Designing a nanobody against a NifU N-terminal domain protein

The target is the NIF system FeS cluster assembly NifU N-terminal domain-containing protein from a Spirochaetota bacterium.

Target sequence: MKNSLLKEHFLHPQNIGVAENFTHKTLVKSDQCNDVISVTVTIANLIIHDIKIEVYGCGYAIAGASLMSEAAKGKSIEEAKAAVKEILQTVEYDVPDSNKRCIYLSHKALEKLCDQIEVAK

Starting nanobody, numbered sequentially along the chain: QVQLVESGGGLVQAGGSLRLSCAASGFTEDPIGYAWYRQAPGKEREWVAAIALDDDTTKYADSVKGRFTISRDNAKNTVYLQMNSLKPEDTAVYYCYVISQGIYWGQGTQVTVSA

A model of the two together, with the target as the first chain:
């Protein structure tokens, strides 16, 4: 793994756990492996004030979730979706084709959270 | 299938040392790294150390830097955690985790550090 950002998040994932007094939660299971991502967030005024992840899966799923959580924290929901997509695209070059879905499982989880929030409006 | 077996835990006095081992077998895809996590009673599982298999890059939690050393033996598919200068706050169940295409945790090994 040559990408230094992906390697840092792979070796030392950020924001692991459950957000205290979270406002929204989602769980996404991969269709093609046993990877599972749980995301909890504290959102007020459409801003993500806190975000935590629990990942039971491969290192690429862990790194992707860690990158997602760091890119999303402190942003509006729309800004977070864009930032997360951009950072994952930046690192995917070093990800084997069979694992690219793993780093994007976290983005899928964020999109699901965002859909839940829009529907509740 | 993939099995991870941790060993080497036990009871030790503060300031003592232990060496944990994790023997791994049954991989369907090559692992890219190993990590150690720990979980103290009533707390969430916390990351301790990790090693990348491509270049042996290591990372440590701030609470263990300078005291713990992660290493591996490729011929035996084994990862080690050398724990020196142990403190009561290091008391936990220690889990091995393979960084690969699988979701696998061992049963853990108990480390207890008495004052």
């Amino acid at each position: 793994m040559k990408n230094s950002l992906l390697k840092e998040h792979f070796l030392h994932p950020q924001n692991i756990g459950v957000a205290e007094n979270f406002t929204h939660k989602t769980l996404v299971k991969s269709d093609q492996c046993n990877d599972v991502i749980s995301v909890t967030v504290t959102i007020a005024n459409l801003i993500i004030h806190d975000i935590k992840i629990e990942v039971y899966g491969c290192g690429y799923a862990i790194a992707g979730a860690s990158l997602m959580s760091e890119a999303a924290k402190g942003k509006s929901i729309e800004e977070a979706k864009a930032a997360v997509k951009e950072i994952l695209q930046t690192v995917e070059y070093d990800v084997p084709d069979s694992n690219k879905r793993c780093i994007y499982l976290s983005h899928k989880a964020l999109e699901k959270l965002c859909d839940q929030i829009e529907v509740a409006k | 299938q993939v099995q991870l077996v941790e060993s080497g835990g036990g009871l030790v006095q503060a300031g003592g040392s232990l060496r944990l081992s994790c023997a791994a077998s049954g991989f369907t895809e090559d692992p890219i790294g190993y990590a150690w996590y720990r979980q103290a009673p009533g707390k969430e599982r916390e990351w301790v150390a990790a090693i990348a298999l491509d270049d042996d890059t290591t990372k440590y939690a701030d609470s263990v830097k300078g005291r713990f050393t992660i290493s591996r033996d490729n011929a035996k598919n084994t990862v080690y955690l050398q724990m020196n200068s142990l403190k009561p706050e290091d008391t936990a169940v220690y889990y091995c985790y393979v960084i690969s295409q699988g979701i696998y945790w061992g049963q853990g090994t108990q480390v207890t550090v008495s004052a």

All structures and binding effects here are computed predictions, not laboratory measurements.

Q: Would the Y97W+I99N+Q101Y variant be a stronger or a weaker candidate than the starting nanobody?

A: Stronger, by prediction, and it becomes the incumbent. All three swaps lie in CDR3. Y97 rested on target I62, while the larger W97 rests on target P13. Q101 only grazed target C58, but Y101 lies against target Y56 and G57. N99 gives up the packing of I99 on target F10, and binder K59 loses its salt bridge to target E8. The new aromatic contacts plausibly outweigh these losses, though no swap can be credited alone.

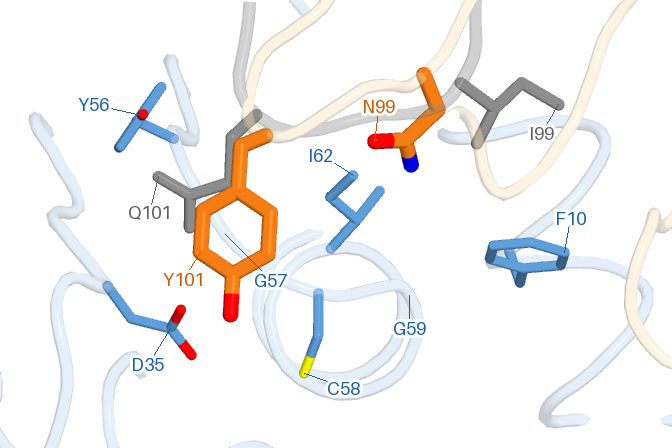
Q101Y and I99N near target F10, Y56, G57 and C58, with old side chains gray (laid onto the new pose), new ones orange and target residues blue. Only one of the repeated predictions is pictured each time, with dashes for its possible hydrogen bonds; the text counts only contacts that most of the models share.

Q: Is it true that I32L+Y34E+Y101R would leave binding unaffected?

A: Yes, predicted binding is essentially unaffected, and the incumbent stays. In CDR1, L32 meets target F10 as I32 did, and binder position 34 has no steady contact either way. R101 keeps the tyrosine's packing partners, adding a salt bridge to target D35 and a backbone hydrogen bond to target G57. These bring no net gain, perhaps because burying polar groups costs them their water.

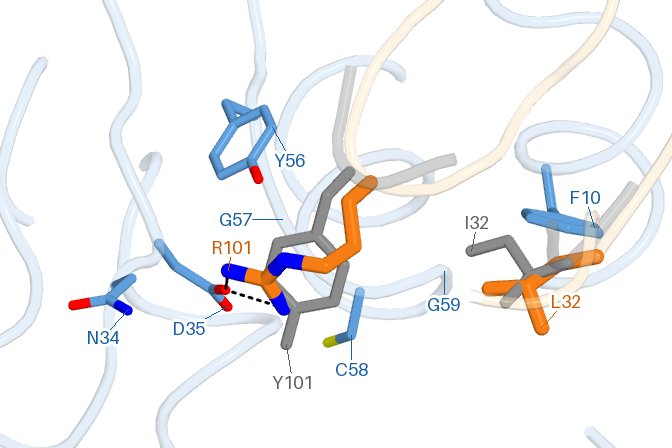
Y101R and I32L near target F10, D35, Y56 and G57.

Q: Does the A50S+Y101S+G102D variant enhance binding?

A: No, predicted binding falls sharply, and no reliable complex emerges. In the incumbent, CDR2's A50 sits against target L11, and G102 skims target V55, Y56 and G57. The swaps put a hydroxyl beside a leucine, remove the ring at 101 and add a charge where there may be little room. Any of these could be responsible.

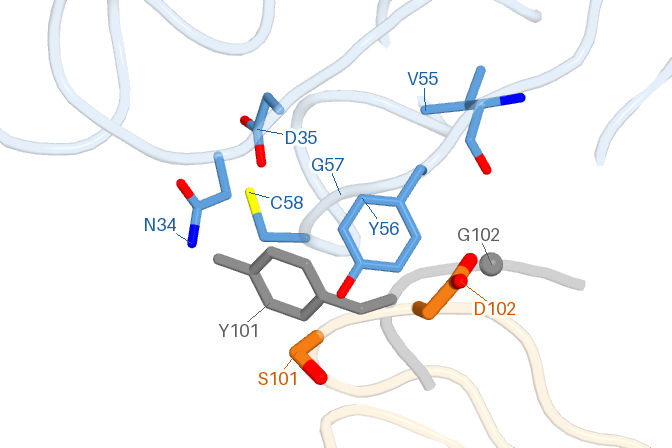
Y101S and G102D near target V55, Y56 and G57.

Q: Does I32L+G33A confer improved recognition of the target?

A: Yes, predicted recognition improves, and this is the new incumbent. G33 only brushed target F10, whereas alanine's methyl group presses against it. L32 keeps F10 and also reaches target C58, and the bridge from binder K59 to target E8 returns. Snugger nonpolar packing is a likely explanation. I32L brought no evident gain in its earlier combination, so A33 or the pairing may be what matters.

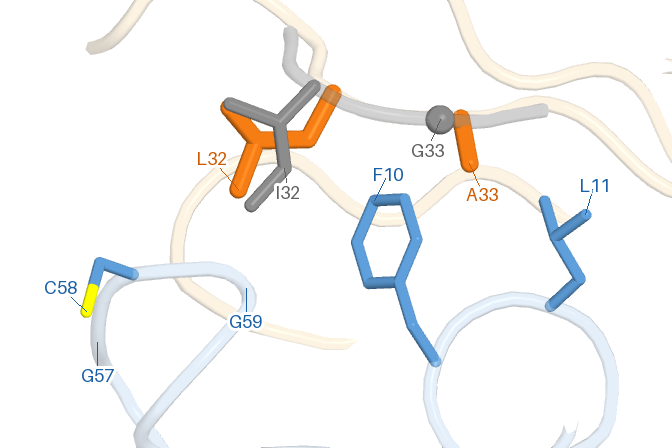
I32L and G33A near target F10 and C58.

Q: Would D55T+Y101R+G102D make a stronger or a weaker candidate?

A: Much weaker, the prediction says, with no trustworthy placement on the target. CDR2's D55 forms a salt bridge with target K7, which neutral threonine cannot do. Y101, now lying on target G57 and C58, is also gone. Since R101 was tolerated earlier, suspicion falls more on D55T and on G102D, which has now appeared in both variants that lack a clear pose.

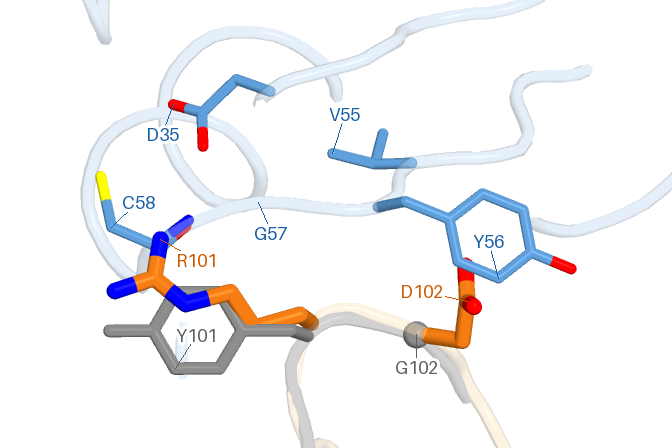
Y101R and G102D, laid onto the earlier design's pose, near target D35, Y56, G57 and C58.

Q: Is it true that D30P+T57S would leave binding unaffected?

A: Yes, computed binding is about the same, so the incumbent stands. CDR1 position 30 holds no lasting contact before or after. In CDR2, T57 leaned on target K7, and S57 hydrogen-bonds to it instead, while binder D54 loses its salt bridge to that lysine. One polar contact seems to be traded for another.

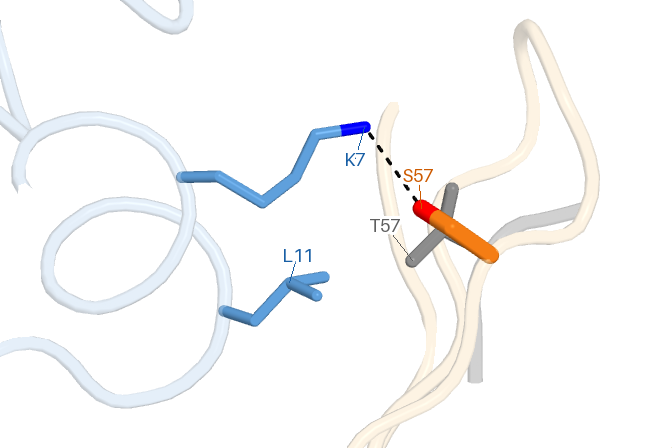
T57S beside target K7 and L11.

Q: Does the T57L+Y101D+Y104H variant enhance binding?

A: No, it reduces predicted binding. L57 keeps target K7 and adds target N3, and CDR3 position 104 makes no steady contact either way. D101 replaces the tyrosine's packing with a negative charge near target D35, and repulsion probably hurts. Other contacts shift too: binder L32 moves from target C58 to G59 and Y60, binder A52 gains target K7, and binder K59 slips off target L11.

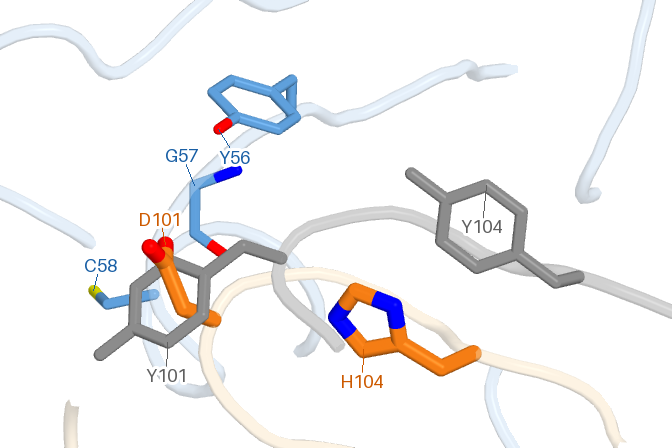
Y101D and Y104H near target Y56, G57 and C58.

Q: Does A50P+I103R+Y104H confer improved recognition?

A: No, predicted recognition is far worse, and the model finds no convincing pose. Proline may distort the strand that holds position 50 against target L11. CDR3's I103 nestles against target I16, a nonpolar contact likely to suit arginine poorly. Y104 has no steady contact to lose, so the other two swaps are likelier causes.

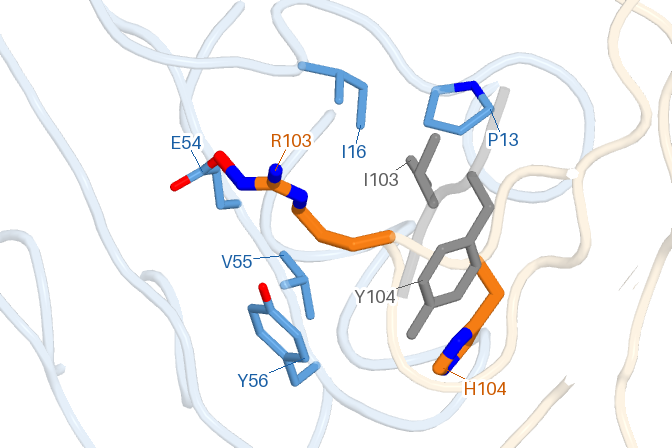
I103R and Y104H near target P13, I16 and V55.

Q: Would the A33L+K59L+I103R variant be a stronger or a weaker candidate?

A: A far weaker one in the prediction, which cannot dock it reliably. Leucine may be too large for the space A33 fills beside target F10. CDR2's K59 both pairs with target E8 and lies along target L11, and leucine cannot supply the charge. I103R recurs, though again with other suspects.

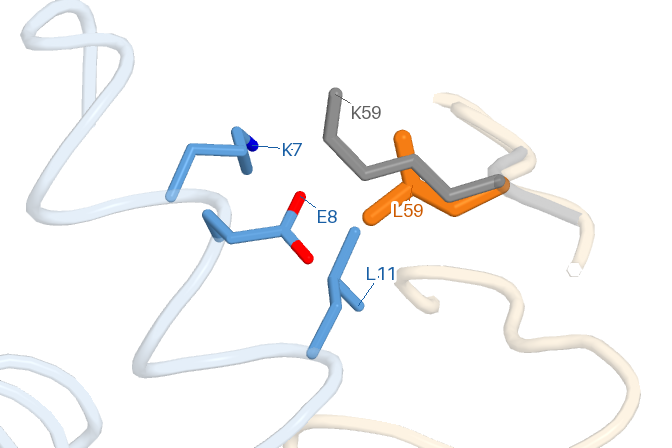
K59L, laid onto the earlier design's pose, near target K7, E8 and L11.

Q: Is it true that D55Y+Y101N would leave binding unaffected?

A: No, binding is expected to drop steeply, and the pose becomes uncertain. Tyrosine cannot replace the charge D55 offers target K7, and asparagine has much less surface than Y101 to lay over target G57 and C58. Weakening two separate patches at once may be too much.

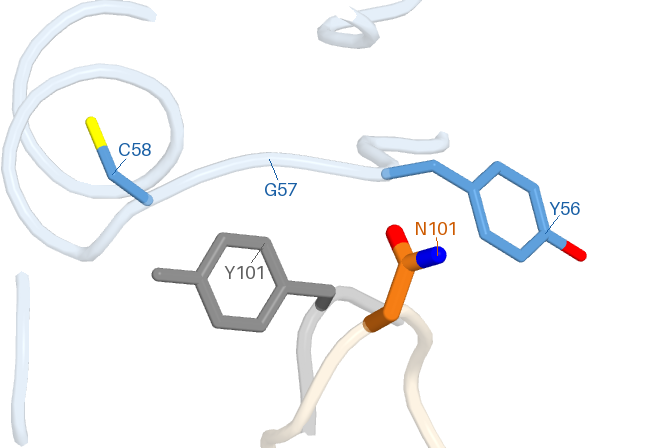
Y101N, laid onto the earlier design's pose, near target Y56, G57 and C58.

Q: Does the W97Y+N99I+Y101R variant enhance binding?

A: No, modelled binding is reduced. I99 regains firm contact with target F10, which N99 only grazed. R101 bridges to target D35, hydrogen-bonds to the backbone of target N34 and G57, and packs against target N34 and Y56. But Y97 merely brushes target P13, where W97 sat firmly. Given the earlier tolerance of R101, the reversions at 97 and 99 look more costly, perhaps through loss of the larger ring.

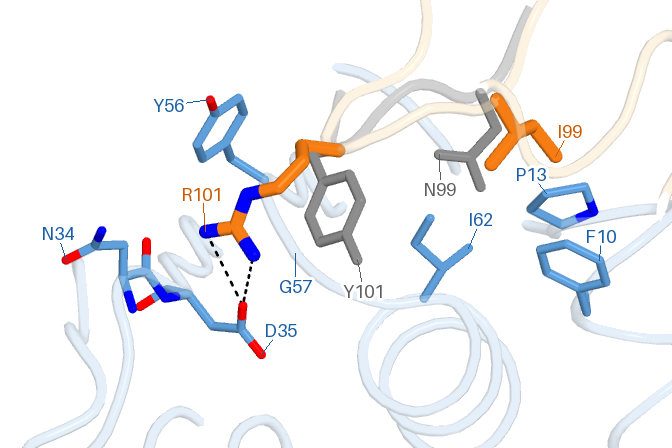
Y101R and N99I near target F10, N34, D35 and G57.

Q: Does L32I+N99Q+I103V confer improved recognition?

A: No, computed recognition worsens, although each swap is conservative. The longer Q99 settles against target F10 and I62. However, I32 keeps only F10, and both it and binder Y101 lose target C58. The shorter V103 leaves target I16 and just skims target V55. Those losses appear to outweigh the added packing at 99.

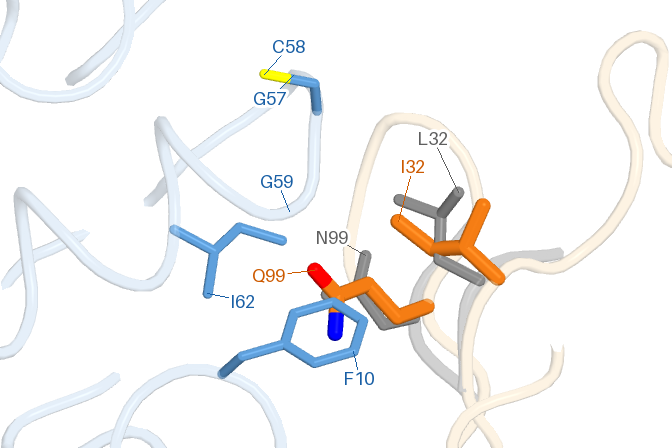
L32I and N99Q near target F10, C58 and I62.

Q: Would E29M+D30P+P31I make a stronger or a weaker candidate?

A: Stronger, according to the prediction, and it takes over as the incumbent. None of these CDR1 positions touches the target steadily before or after, so contacts do not explain the gain. Removing two negative charges and shifting a proline might change how the loop presents L32 and A33, but that is conjecture.

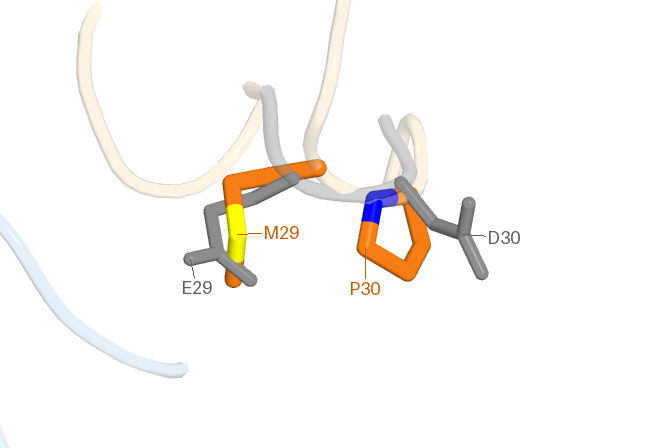
E29M and D30P, with no target residue close enough to be drawn.

Q: Is it true that L53A+T57S would leave binding unaffected?

A: Yes, the predicted binding hardly moves, and the incumbent remains. CDR2 position 53 has no stable partner as either residue. S57 again trades packing on target K7 for a hydrogen bond, and binder D54 again loses its bridge. Binder A52 also leaves target L11, and binder K59 loses its bridge to target E8, so these contacts seem to have some slack.

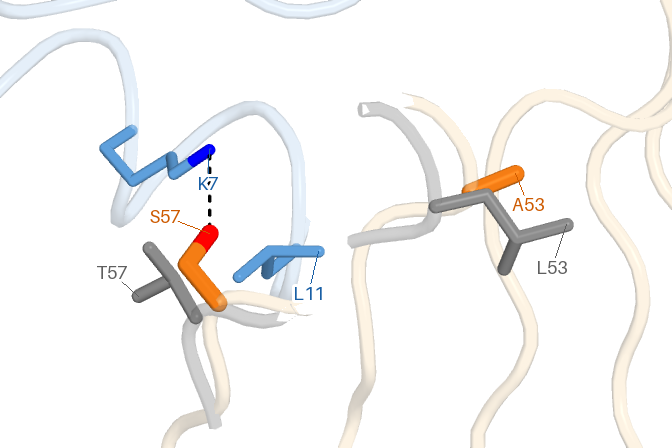
T57S and L53A near target K7 and L11.

Q: With the new CDR1 in place, does W97Y+N99I+Y101R enhance binding?

A: No, it reduces predicted binding, this time by a large margin. As before, I99 meets target F10 and R101 bonds to target N34, D35 and G57, while Y97 has only a glancing contact with target P13. The polar network again fails to compensate, though the contacts do not explain why the drop is larger.

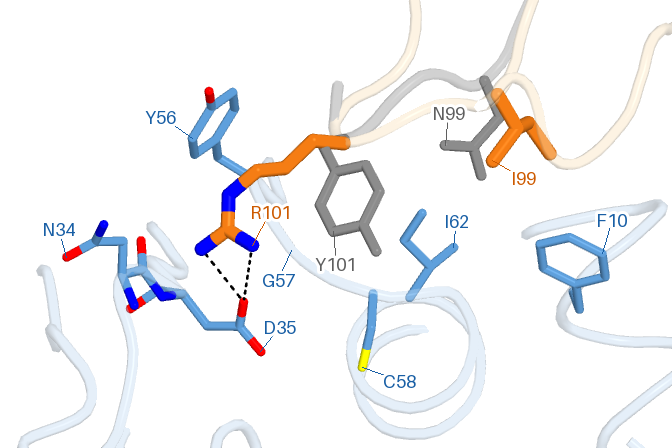
Y101R and N99I near target F10, N34, D35 and Y56.

Q: Does D55Y+Y101R confer improved recognition?

A: No, recognition is predicted to be much poorer, with no dependable binding pose. The swaps remove D55's charge pairing with target K7 and Y101's ring from target G57 and C58. R101 has kept a pose whenever D55 was present, which points to the aspartate, although it is never changed alone.

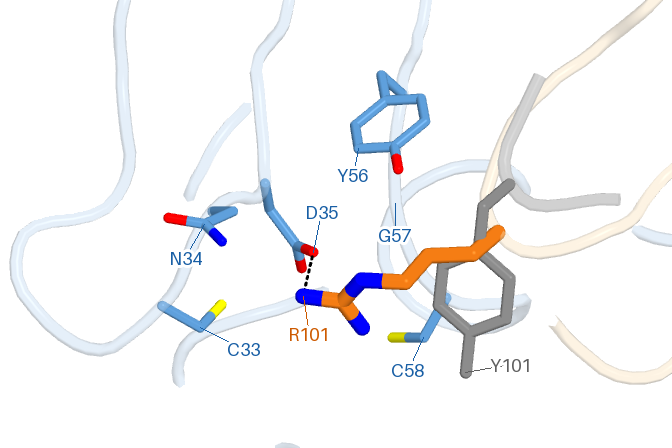
Y101R near target D35, Y56, G57 and C58.

Q: Would the Y101L+I103V variant be a stronger or a weaker candidate?

A: Far weaker, by prediction. L101 keeps target G57 but loses target C58, as does binder L32. V103 moves from target I16 to I62. Both V103 variants lose I16 and C58, which suggests that reach and shape matter here as well as nonpolar character.

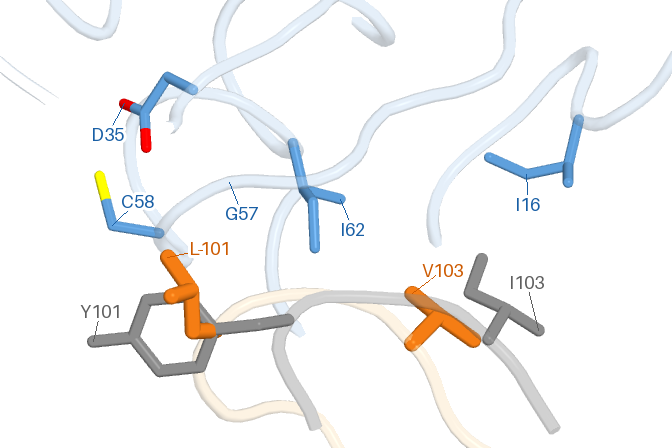
Y101L and I103V near target I16, G57, C58 and I62.

The best design carries Y97W+I99N+Q101Y, I32L+G33A and E29M+D30P+P31I. It is predicted to bind far better than the start, with a confidently modelled interface.

Final sequence: QVQLVESGGGLVQAGGSLRLSCAASGFTMPILAYAWYRQAPGKEREWVAAIALDDDTTKYADSVKGRFTISRDNAKNTVYLQMNSLKPEDTAVYYCWVNSYGIYWGQGTQVTVSA

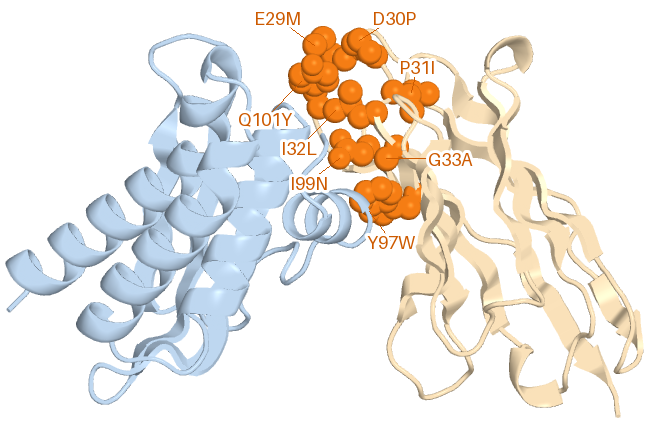
The final complex, with the target pale blue, the binder pale orange and side chains that differ from the start as orange spheres.

The predictions favor close nonpolar packing around target F10 and L11: leucine at binder 32, also reaching target C58, and small alanines at 33, 50 and 52. Framework W47 stays throughout, hydrogen-bonding to the backbone of target L11 and resting on target H12. In CDR3 they favor tryptophan at 97 on target P13, tyrosine at 101 over target G57 and C58, and isoleucine at 103 against target I16, alongside a lightly engaged N99 and glycine at 102. Arginine at 101 at best breaks even.

In CDR2 they favor complementary charges, with D55 and D54 facing target K7 and K59 facing target E8. D55 looks the most important, while position 57 accepts threonine or serine. In CDR1, M29, P30 and I31 are favored together despite making no steady contact.

The changes to avoid, all inferred from combined swaps, are losing the charge at 55, placing an acid at 101 or 102, shrinking 97, 101 or 103, putting arginine at 103, and disturbing the alanines at 33 and 50.